# Side-chain swaps in a minibinder against an Acetivibrio clariflavus immunity protein 30 domain-containing protein

Target sequence: MDVNTYIKDLQKNKLLRTQEECEAFDNALEKLLNYQSKEILEDLFLVFDDSAKEEEVMFGLIHFLEDYEMNTYLNGLAKSLPKMLQNAKEWVLILNKRILNSEQYRNAYAEIIKVMEEQYKKLIINLMNEIKLDNPKKFESLVNDFISKIG

Starting binder, 94 residues: PSEEVKKMARKMKSALKLVFRKRLDHQFGIPAKEYLEAVKKPRRLLVKAEGGDPAAQLKFLRALRAVAEKYNLGEEKEAIIKRIDDLIAEVKAR

Modelled complex:
Amino acid sequence: MDVNTYIKDLQKNKLLRTQEECEAFDNALEKLLNYQSKEILEDLFLVFDDSAKEEEVMFGLIHFLEDYEMNTYLNGLAKSLPKMLQNAKEWVLILNKRILNSEQYRNAYAEIIKVMEEQYKKLIINLMNEIKLDNPKKFESLVNDFISKIG
Amino acid sequence: PSEEVKKMARKMKSALKLVFRKRLDHQFGIPAKEYLEAVKKPRRLLVKAEGGDPAAQLKFLRALRAVAEKYNLGEEKEAIIKRIDDLIAEVKAR
Repeated sequence: MDVNTYIKDLQKNKLLRTQEECEAFDNALEKLLNYQSKEILEDLFLVFDDSAKEEEVMFGLIHFLEDYEMNTYLNGLAKSLPKMLQNAKEWVLILNKRILNSEQYRNAYAEIIKVMEEQYKKLIINLMNEIKLDNPKKFESLVNDFISKIG
Repeated sequence: PSEEVKKMARKMKSALKLVFRKRLDHQFGIPAKEYLEAVKKPRRLLVKAEGGDPAAQLKFLRALRAVAEKYNLGEEKEAIIKRIDDLIAEVKAR
């Protein structure tokens, strides 16, 4: 199987404008299920796009990425953030909210971010503050705890 | 298609998005394979249902209801299922 062919299929169809694009996107994810390697991880994160028309189809990619081992997923996300923020900020916010809602993932993410370069810490603190301000009832304590841990 | 058909199509699509936005607790735990299988059938049926055929609409709504019943939708589960049941009743009344 040519993994690069299916990565290109995801990229080509990521706007999910038609039923055909949605089916091609889902088919590519199904074909890649047996080949979830570290080498394609950044390519997968860069498939997210805020212009995508069908959220429920794009959520398939979220679940695909979350199938990865926890630290592999979290490191991949953190390292991909600068490029993802160019076109996929809303999806970045969704991914980070999902992490905040899981104590295990939240704590592992904090440990990973804590030792990263200052540029990554600044990006994540800004994102977490946006999450807090948008829904303080749900996220204020989680964000404050996370920020205190990344020091 | 008539404004009534377009309005029902929007209601059905909104219900689908509500189920899949709320279906998974968003805390990890649904394998990718399972998610992909669960979203595929209702989406295909919605395409057929948007044309206004009542039988196609019922087939879509019943498939969507089955997904909503099977998965943990949290506190909103009963409200989501009621919305689907209200749509089923609306289609049957026509």

The site on this immunity protein 30 domain-containing protein was largely helical. It combined acidic target residues (Glu30, Glu54, Glu56, Glu66, Asp67) with nonpolar and aromatic ones (Leu29, Leu33, Phe59, His63, Tyr105). The binder met it with helix 1, helix 2 and the loop between them.

All structures and outcomes here were computed, and no affinity was measured. Each candidate carried one or more swaps in the binder and was compared with the incumbent, the best design up to that point.

## 1. Phe28Leu

The Phe28Leu candidate, built from the starting design, was predicted to be a far weaker binder. In the binder's loop, Phe28 had rested against target Glu66, Arg98, Ser102 and Tyr105. Leucine only grazed target Asn101, and the binder adopted a different pose. The broad ring may have helped position this early loop.

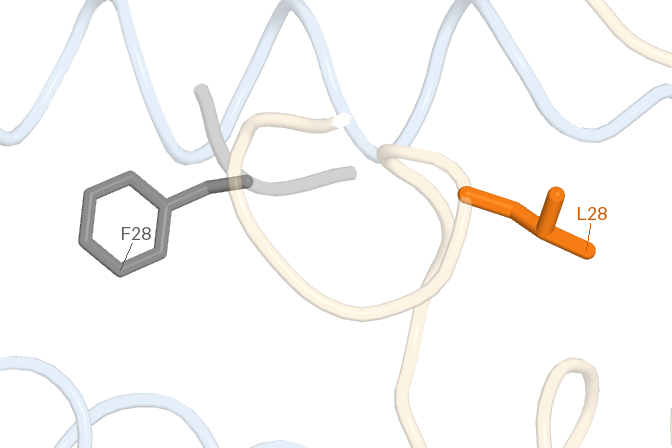
Phe28Leu with the old binder laid onto the new pose, the old side chain gray and the new orange; target residues, blue in close-ups, are too distant to be drawn. The close-ups each come from a single predicted structure, whose polar contacts are dashed; the discussion ignores those that don't recur across predictions.

## 2. Tyr35Val

The predicted effect of Tyr35Val was a large drop in binding. From helix 2, Tyr35 had lain against target Phe59, Gly60 and His63 and hydrogen-bonded to the backbone of target Glu56. Valine held no steady contact, and the pose changed. Short and lacking a hydroxyl, it probably could supply neither interaction.

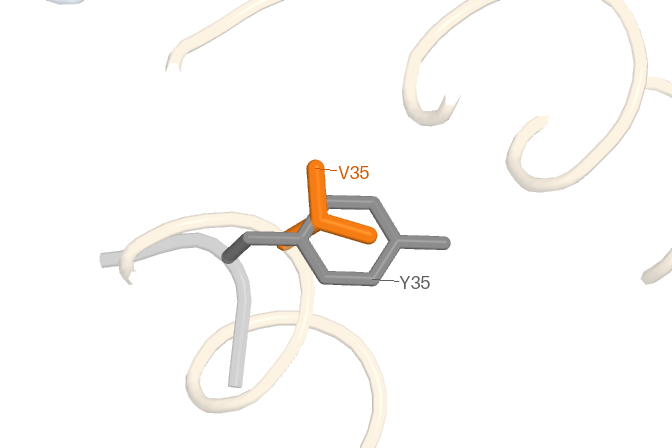
Tyr35Val with the old binder laid onto the new pose, and no target residue near enough to be drawn.

## 3. Lys40Arg

Lys40Arg looked like an improvement in the predictions. Arginine preserved this helix 2 position's salt bridge to target Glu30 and added a hydrogen bond to the backbone of target Asp26, while binder Arg44 came against target Glu23. The guanidinium group, which can donate hydrogen bonds in several directions, plausibly suited this acidic patch. The candidate became the incumbent.

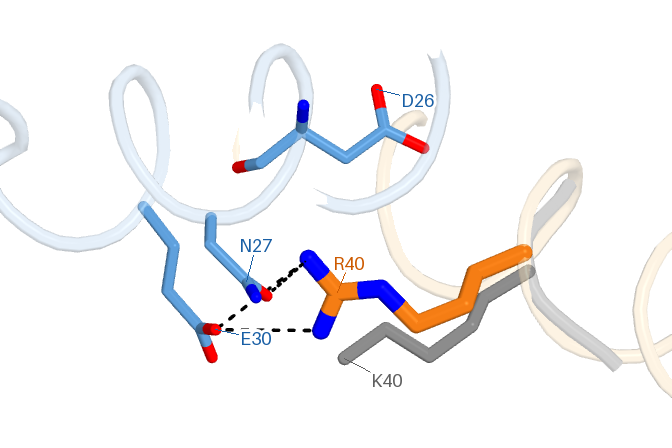
Lys40Arg beside target Asp26, Asn27 and Glu30.

## 4. Leu16Phe

With Leu16Phe made, binding was expected to be much poorer. Either side chain reached target Glu56 from helix 1, but with phenylalanine, binder Phe20 and Val39 lost touch with that residue and binder Lys17 lost its salt bridge to target Glu54. The bulkier ring may have displaced its neighbors, at a cost that a new bridge from binder Arg43 to target Asp26 did not offset.

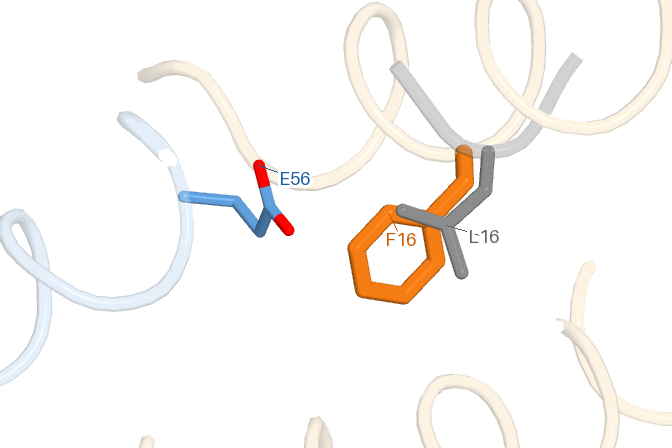
Leu16Phe beside target Glu56.

## 5. Gly29Arg

Once Gly29Arg was in the sequence, predicted affinity was higher. The loop glycine had made no steady contact. Arginine lay along target Glu66 and Tyr105, hydrogen-bonding to the backbone of the former and to the latter. Its reach and polar tip apparently made good use of an unoccupied position, although binder Phe28 gave up much of its packing in this model. The swap was carried forward.

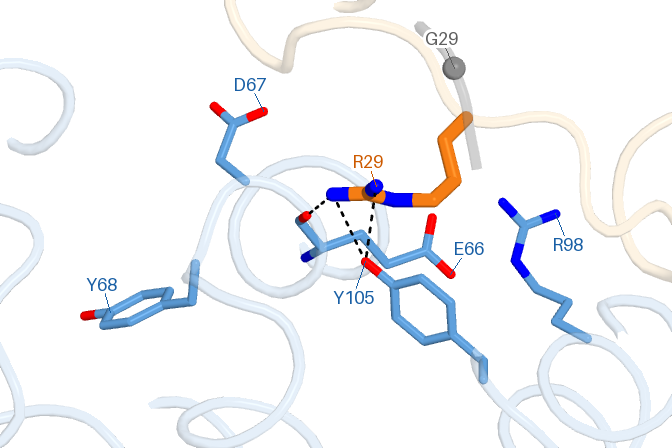
Gly29Arg among target Glu66, Asp67, Tyr68, Arg98 and Tyr105.

## 6. Ala32Gly

The Ala32Gly candidate was computed to bind about as well as the incumbent, which was retained. Removing the methyl group in helix 2 ended packing against target His63 and Phe64, but the backbone hydrogen bond to target Asp67 persisted. The methyl group therefore seemed to contribute little.

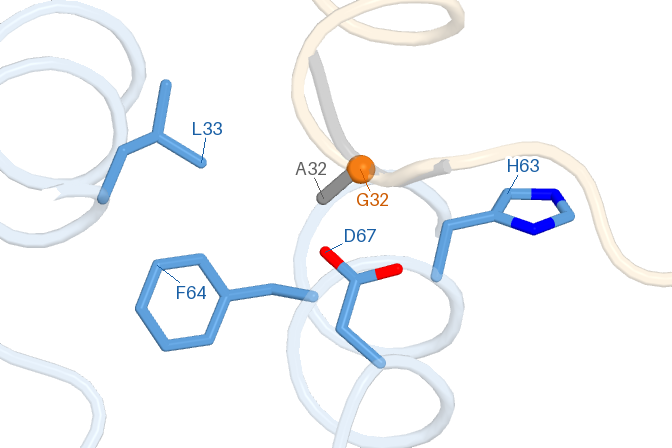
Ala32Gly near target Leu33, His63, Phe64 and Asp67.

## 7. Leu24Met, Arg29Lys and Arg40Ser

Together, Leu24Met, Arg29Lys and Arg40Ser reduced predicted binding. Met24 in helix 1 kept contact with target Ile94 and added Phe59, and Lys29 preserved the arginine's hydrogen bonds but not its packing on target Glu66. Ser40 merely brushed target Asp26, whereas arginine had formed salt bridges with target Glu23, Asp26 and Glu30. That lost charge was a plausible cause, though it was not tested alone.

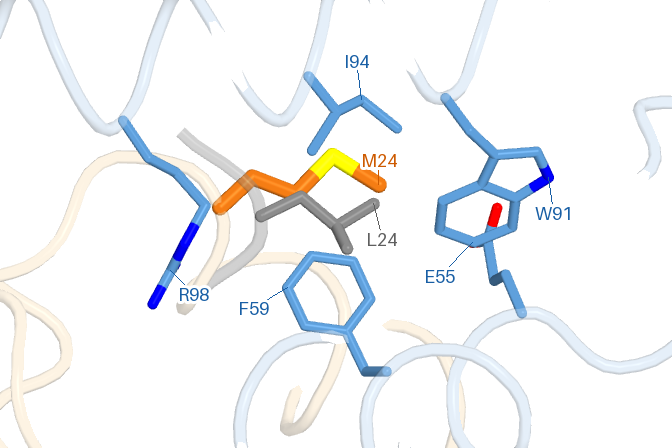
Leu24Met near target Glu55, Phe59, Trp91, Ile94 and Arg98.

## 8. Arg23Glu, Arg43Tyr and Arg44Trp

The combination of Arg23Glu, Arg43Tyr and Arg44Trp looked like a large step backward in the predictions. In helix 2, Arg43 had bridged to target Glu54 and Glu56 and hydrogen-bonded to target Gln19; tyrosine only packed against target Val57. Trp44 exchanged a salt bridge with target Glu23 for wider packing and a hydrogen bond to target Asp26. Position 23 in helix 1 lost its backbone hydrogen bond to target Arg98. Removing so much positive charge probably suited this acidic surface poorly.

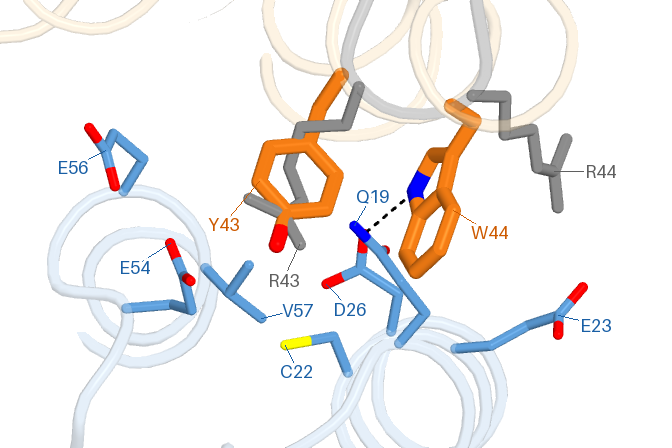
Arg43Tyr and Arg44Trp near target Gln19, Cys22, Glu23, Asp26, Glu54, Glu56 and Val57.

## 9. Arg23Ser, Leu36Met and Arg44Met

With Arg23Ser, Leu36Met and Arg44Met made, binding was expected to be better. Flexible Met36 in helix 2 stayed against target Leu29 and Glu30 and traded target Asp26 for the nonpolar Leu33. Ser23 and Met44 made no steady contacts, but binder Leu24 took over the backbone hydrogen bond to target Arg98 and reached Ile62, and binder Phe20 reached target Phe59. Improved nonpolar packing may explain the gain, though no single swap could be credited. All three were carried forward.

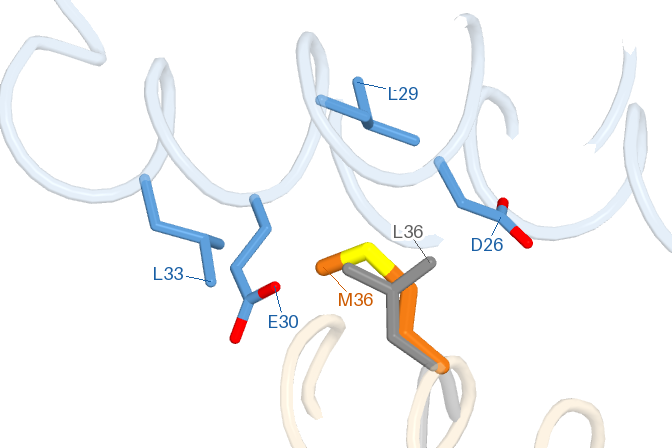
Leu36Met beside target Asp26, Leu29, Glu30 and Leu33.

## 10. Phe28Pro, Glu37Lys and Pro42Leu

Once Phe28Pro, Glu37Lys and Pro42Leu were introduced, predicted affinity was essentially unchanged, and the incumbent stayed. Phe28, which had regained its earlier packing, gave way to a proline that scarcely met target Arg98, and binder Arg29 lost hydrogen bonds. Positions 37 and 42 in helix 2 had no steady contacts before or after. The contacts did not explain this tolerance, but the ring was evidently not needed in every background.

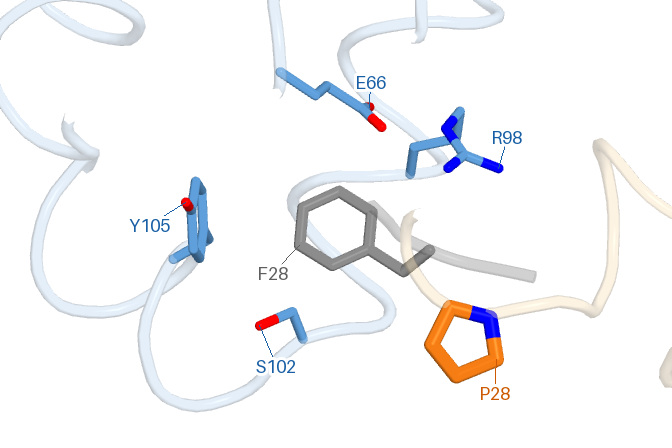
Phe28Pro near target Glu66, Arg98, Ser102 and Tyr105.

## 11. Tyr35Leu

The Tyr35Leu candidate was predicted to be a weaker binder than the incumbent. Leucine still touched target Phe59 and His63, but lost Gly60 and the hydrogen bond to the Glu56 backbone. As with valine, an aliphatic side chain seemed an incomplete substitute for the ring and hydroxyl, although the longer leucine retained some packing.

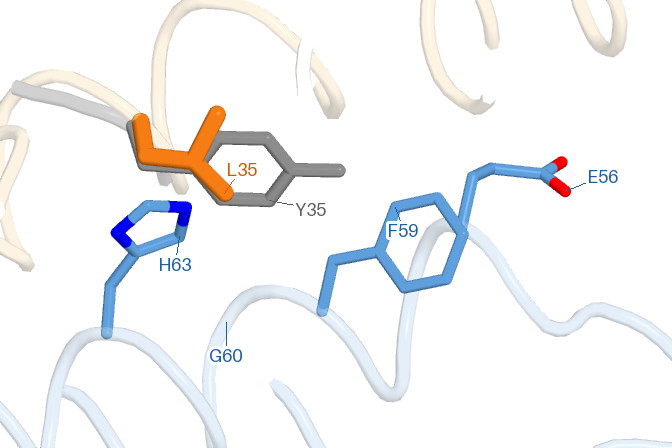
Tyr35Leu beside target Glu56, Phe59, Gly60 and His63.

## 12. Leu16Asn, Pro31Ser and Arg43Lys

Leu16Asn, Pro31Ser and Arg43Lys together sharply reduced predicted binding. Lys43 kept the salt bridges to target Glu54 and Glu56 but lost Gln19, Cys22 and Val57. Polar Asn16 only skimmed target Glu56, and loop position 31 remained marginal beside target Asp67. The pose shifted, and binder Lys13 and Lys17 lost their salt bridges. Charge at position 43 was apparently not enough, though the swaps could not be separated.

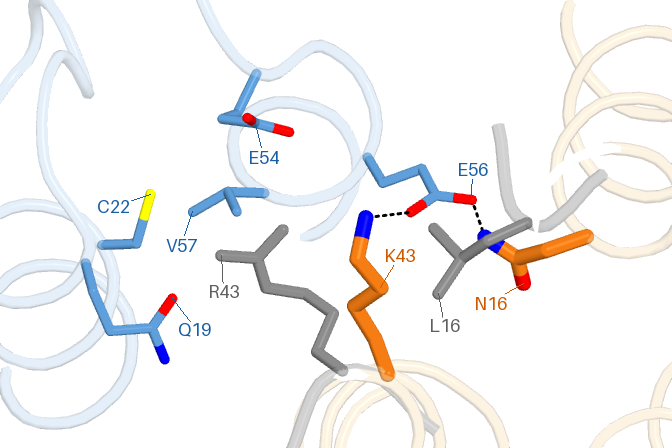
Arg43Lys and Leu16Asn near target Gln19, Cys22, Glu54, Glu56 and Val57.

## 13. Phe20Leu, Arg21Tyr and Leu24Ile

In the predictions, the Phe20Leu, Arg21Tyr and Leu24Ile candidate looked like a major setback. Along helix 1, Leu20 lost target Phe59, Tyr21 replaced a salt bridge to target Glu55 with a hydrogen bond, and Ile24 touched target His63 instead of Ile62. Binder Ile30 also lost its backbone hydrogen bond to target His63. Several modest changes in fit may have added up.

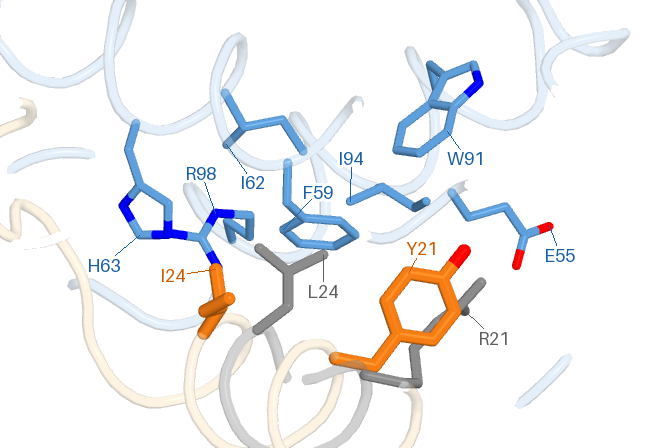
Leu24Ile and Arg21Tyr near target Glu55, Phe59, Ile62, His63 and Arg98.

## 14. Leu16His, Arg40Tyr and Arg43Thr

With Leu16His, Arg40Tyr and Arg43Thr made, binding was expected to be far poorer. The complex could not be modelled reliably, so the new contacts were unknown. The swaps removed the leucine lying on target Glu56 and the arginines paired with target Glu30, Glu54 and Glu56, which suggested a loss of both fit and charge complementarity.

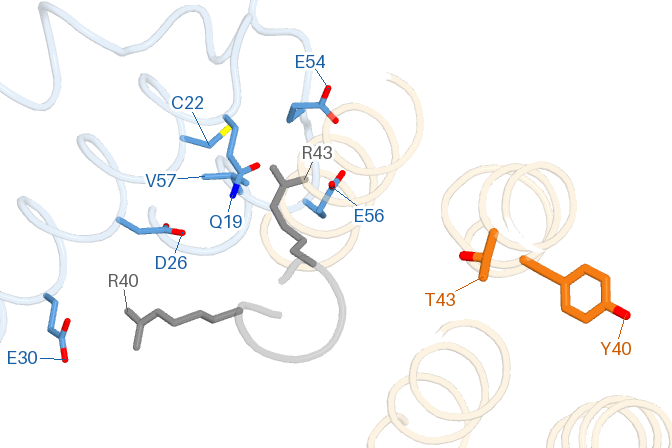
Arg43Thr and Arg40Tyr, laid onto the earlier design's pose, near target Gln19, Asp26, Glu30, Glu54 and Glu56.

## 15. Leu24Ala, Tyr35Asp and Met36Phe

Once Leu24Ala, Tyr35Asp and Met36Phe were in place, predicted affinity was much lower. Ala24 retained only target Phe59, and Phe36 lost target Leu33. Asp35 hydrogen-bonded to target His63 but provided none of the tyrosine's packing. Thinner nonpolar contact, together with a new negative charge facing an acidic target, probably contributed.

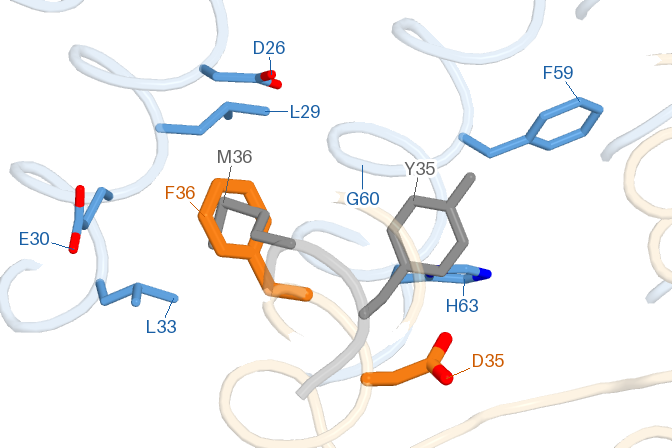
Met36Phe and Tyr35Asp near target Leu29, Glu30, Leu33, Phe59, Gly60 and His63.

## 16. Lys17Glu

The Lys17Glu candidate was computed to be neither clearly stronger nor weaker than the incumbent, which was kept. Salt bridges from helix 1 to target Glu54 and Glu56 gave way to like charges in close proximity, and binder Ile30 lost its backbone hydrogen bond to target His63. The contacts did not explain why this cost so little.

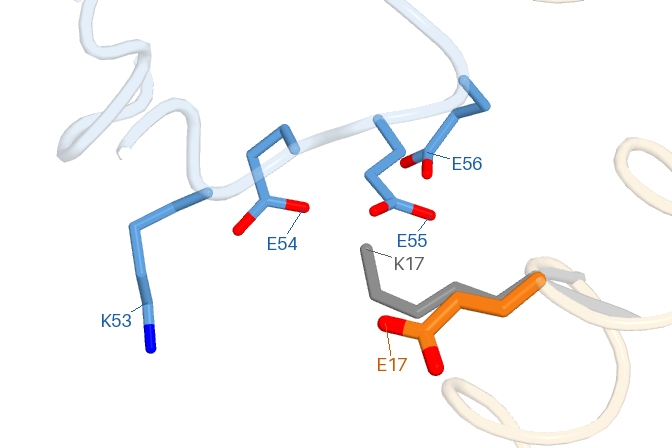
Lys17Glu near target Lys53, Glu54, Glu55 and Glu56.

## 17. Leu24Val, Ile30His and Tyr35Leu

The predicted effect of Leu24Val, Ile30His and Tyr35Leu was a steep fall in binding, and no dependable pose emerged. The original residues had together covered target Phe59, Ile62 and His63. Tyr35Leu had been unfavorable alone, and a shorter residue at 24 and a more polar one at loop position 30 may have compounded the loss.

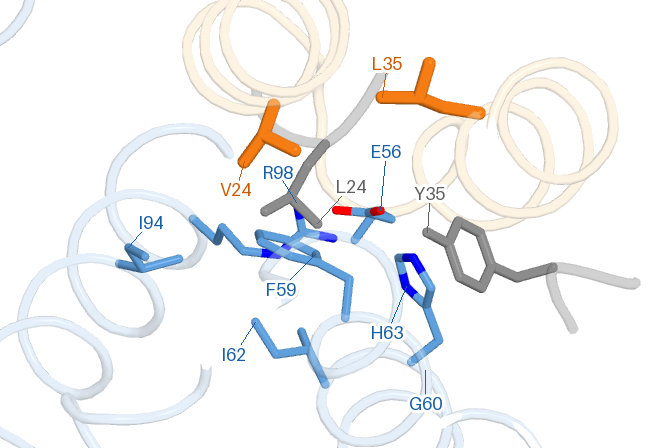
Leu24Val and Tyr35Leu near target Glu56, Phe59, Gly60, Ile62, His63 and Arg98.

## The best design and what the target favored

Candidate 9 was the best overall, carrying Arg23Ser, Gly29Arg, Leu36Met, Lys40Arg and Arg44Met. It was predicted to bind far better than the starting design, with a confidently modelled interface.

Final binder: PSEEVKKMARKMKSALKLVFRKSLDHQFRIPAKEYMEAVRKPRMLLVKAEGGDPAAQLKFLRALRAVAEKYNLGEEKEAIIKRIDDLIAEVKAR

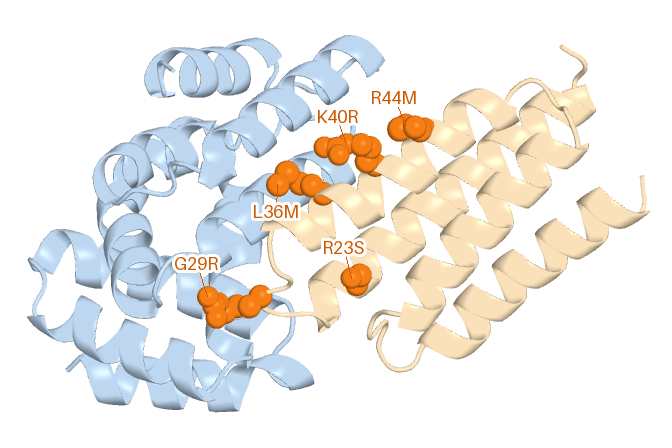
The final complex, with the target pale blue, the binder pale orange and side chains that differ from the start as orange spheres.

The predictions favored a nonpolar center bordered by arginines. Single swaps supported a tyrosine at binder position 35, spanning target Phe59 and His63 and reaching the Glu56 backbone, and leucine rather than a bulky ring at 16. They also supported arginine at 29, against target Glu66 and Tyr105, and at 40, facing target Glu30.

Combined swaps suggested, less directly, keeping binder Arg43 by target Gln19, Glu54 and Glu56, binder Phe20 and Leu24 over target Phe59, and a flexible methionine at 36 against target Leu29 and Leu33. Binder Phe28 was preferred to leucine, although proline was tolerated in a later combination. Positions 17 and 32 accepted the swaps tried. The changes to avoid, according to the predictions, were shrinking Tyr35, enlarging Leu16 and replacing Arg40 or Arg43 with uncharged side chains.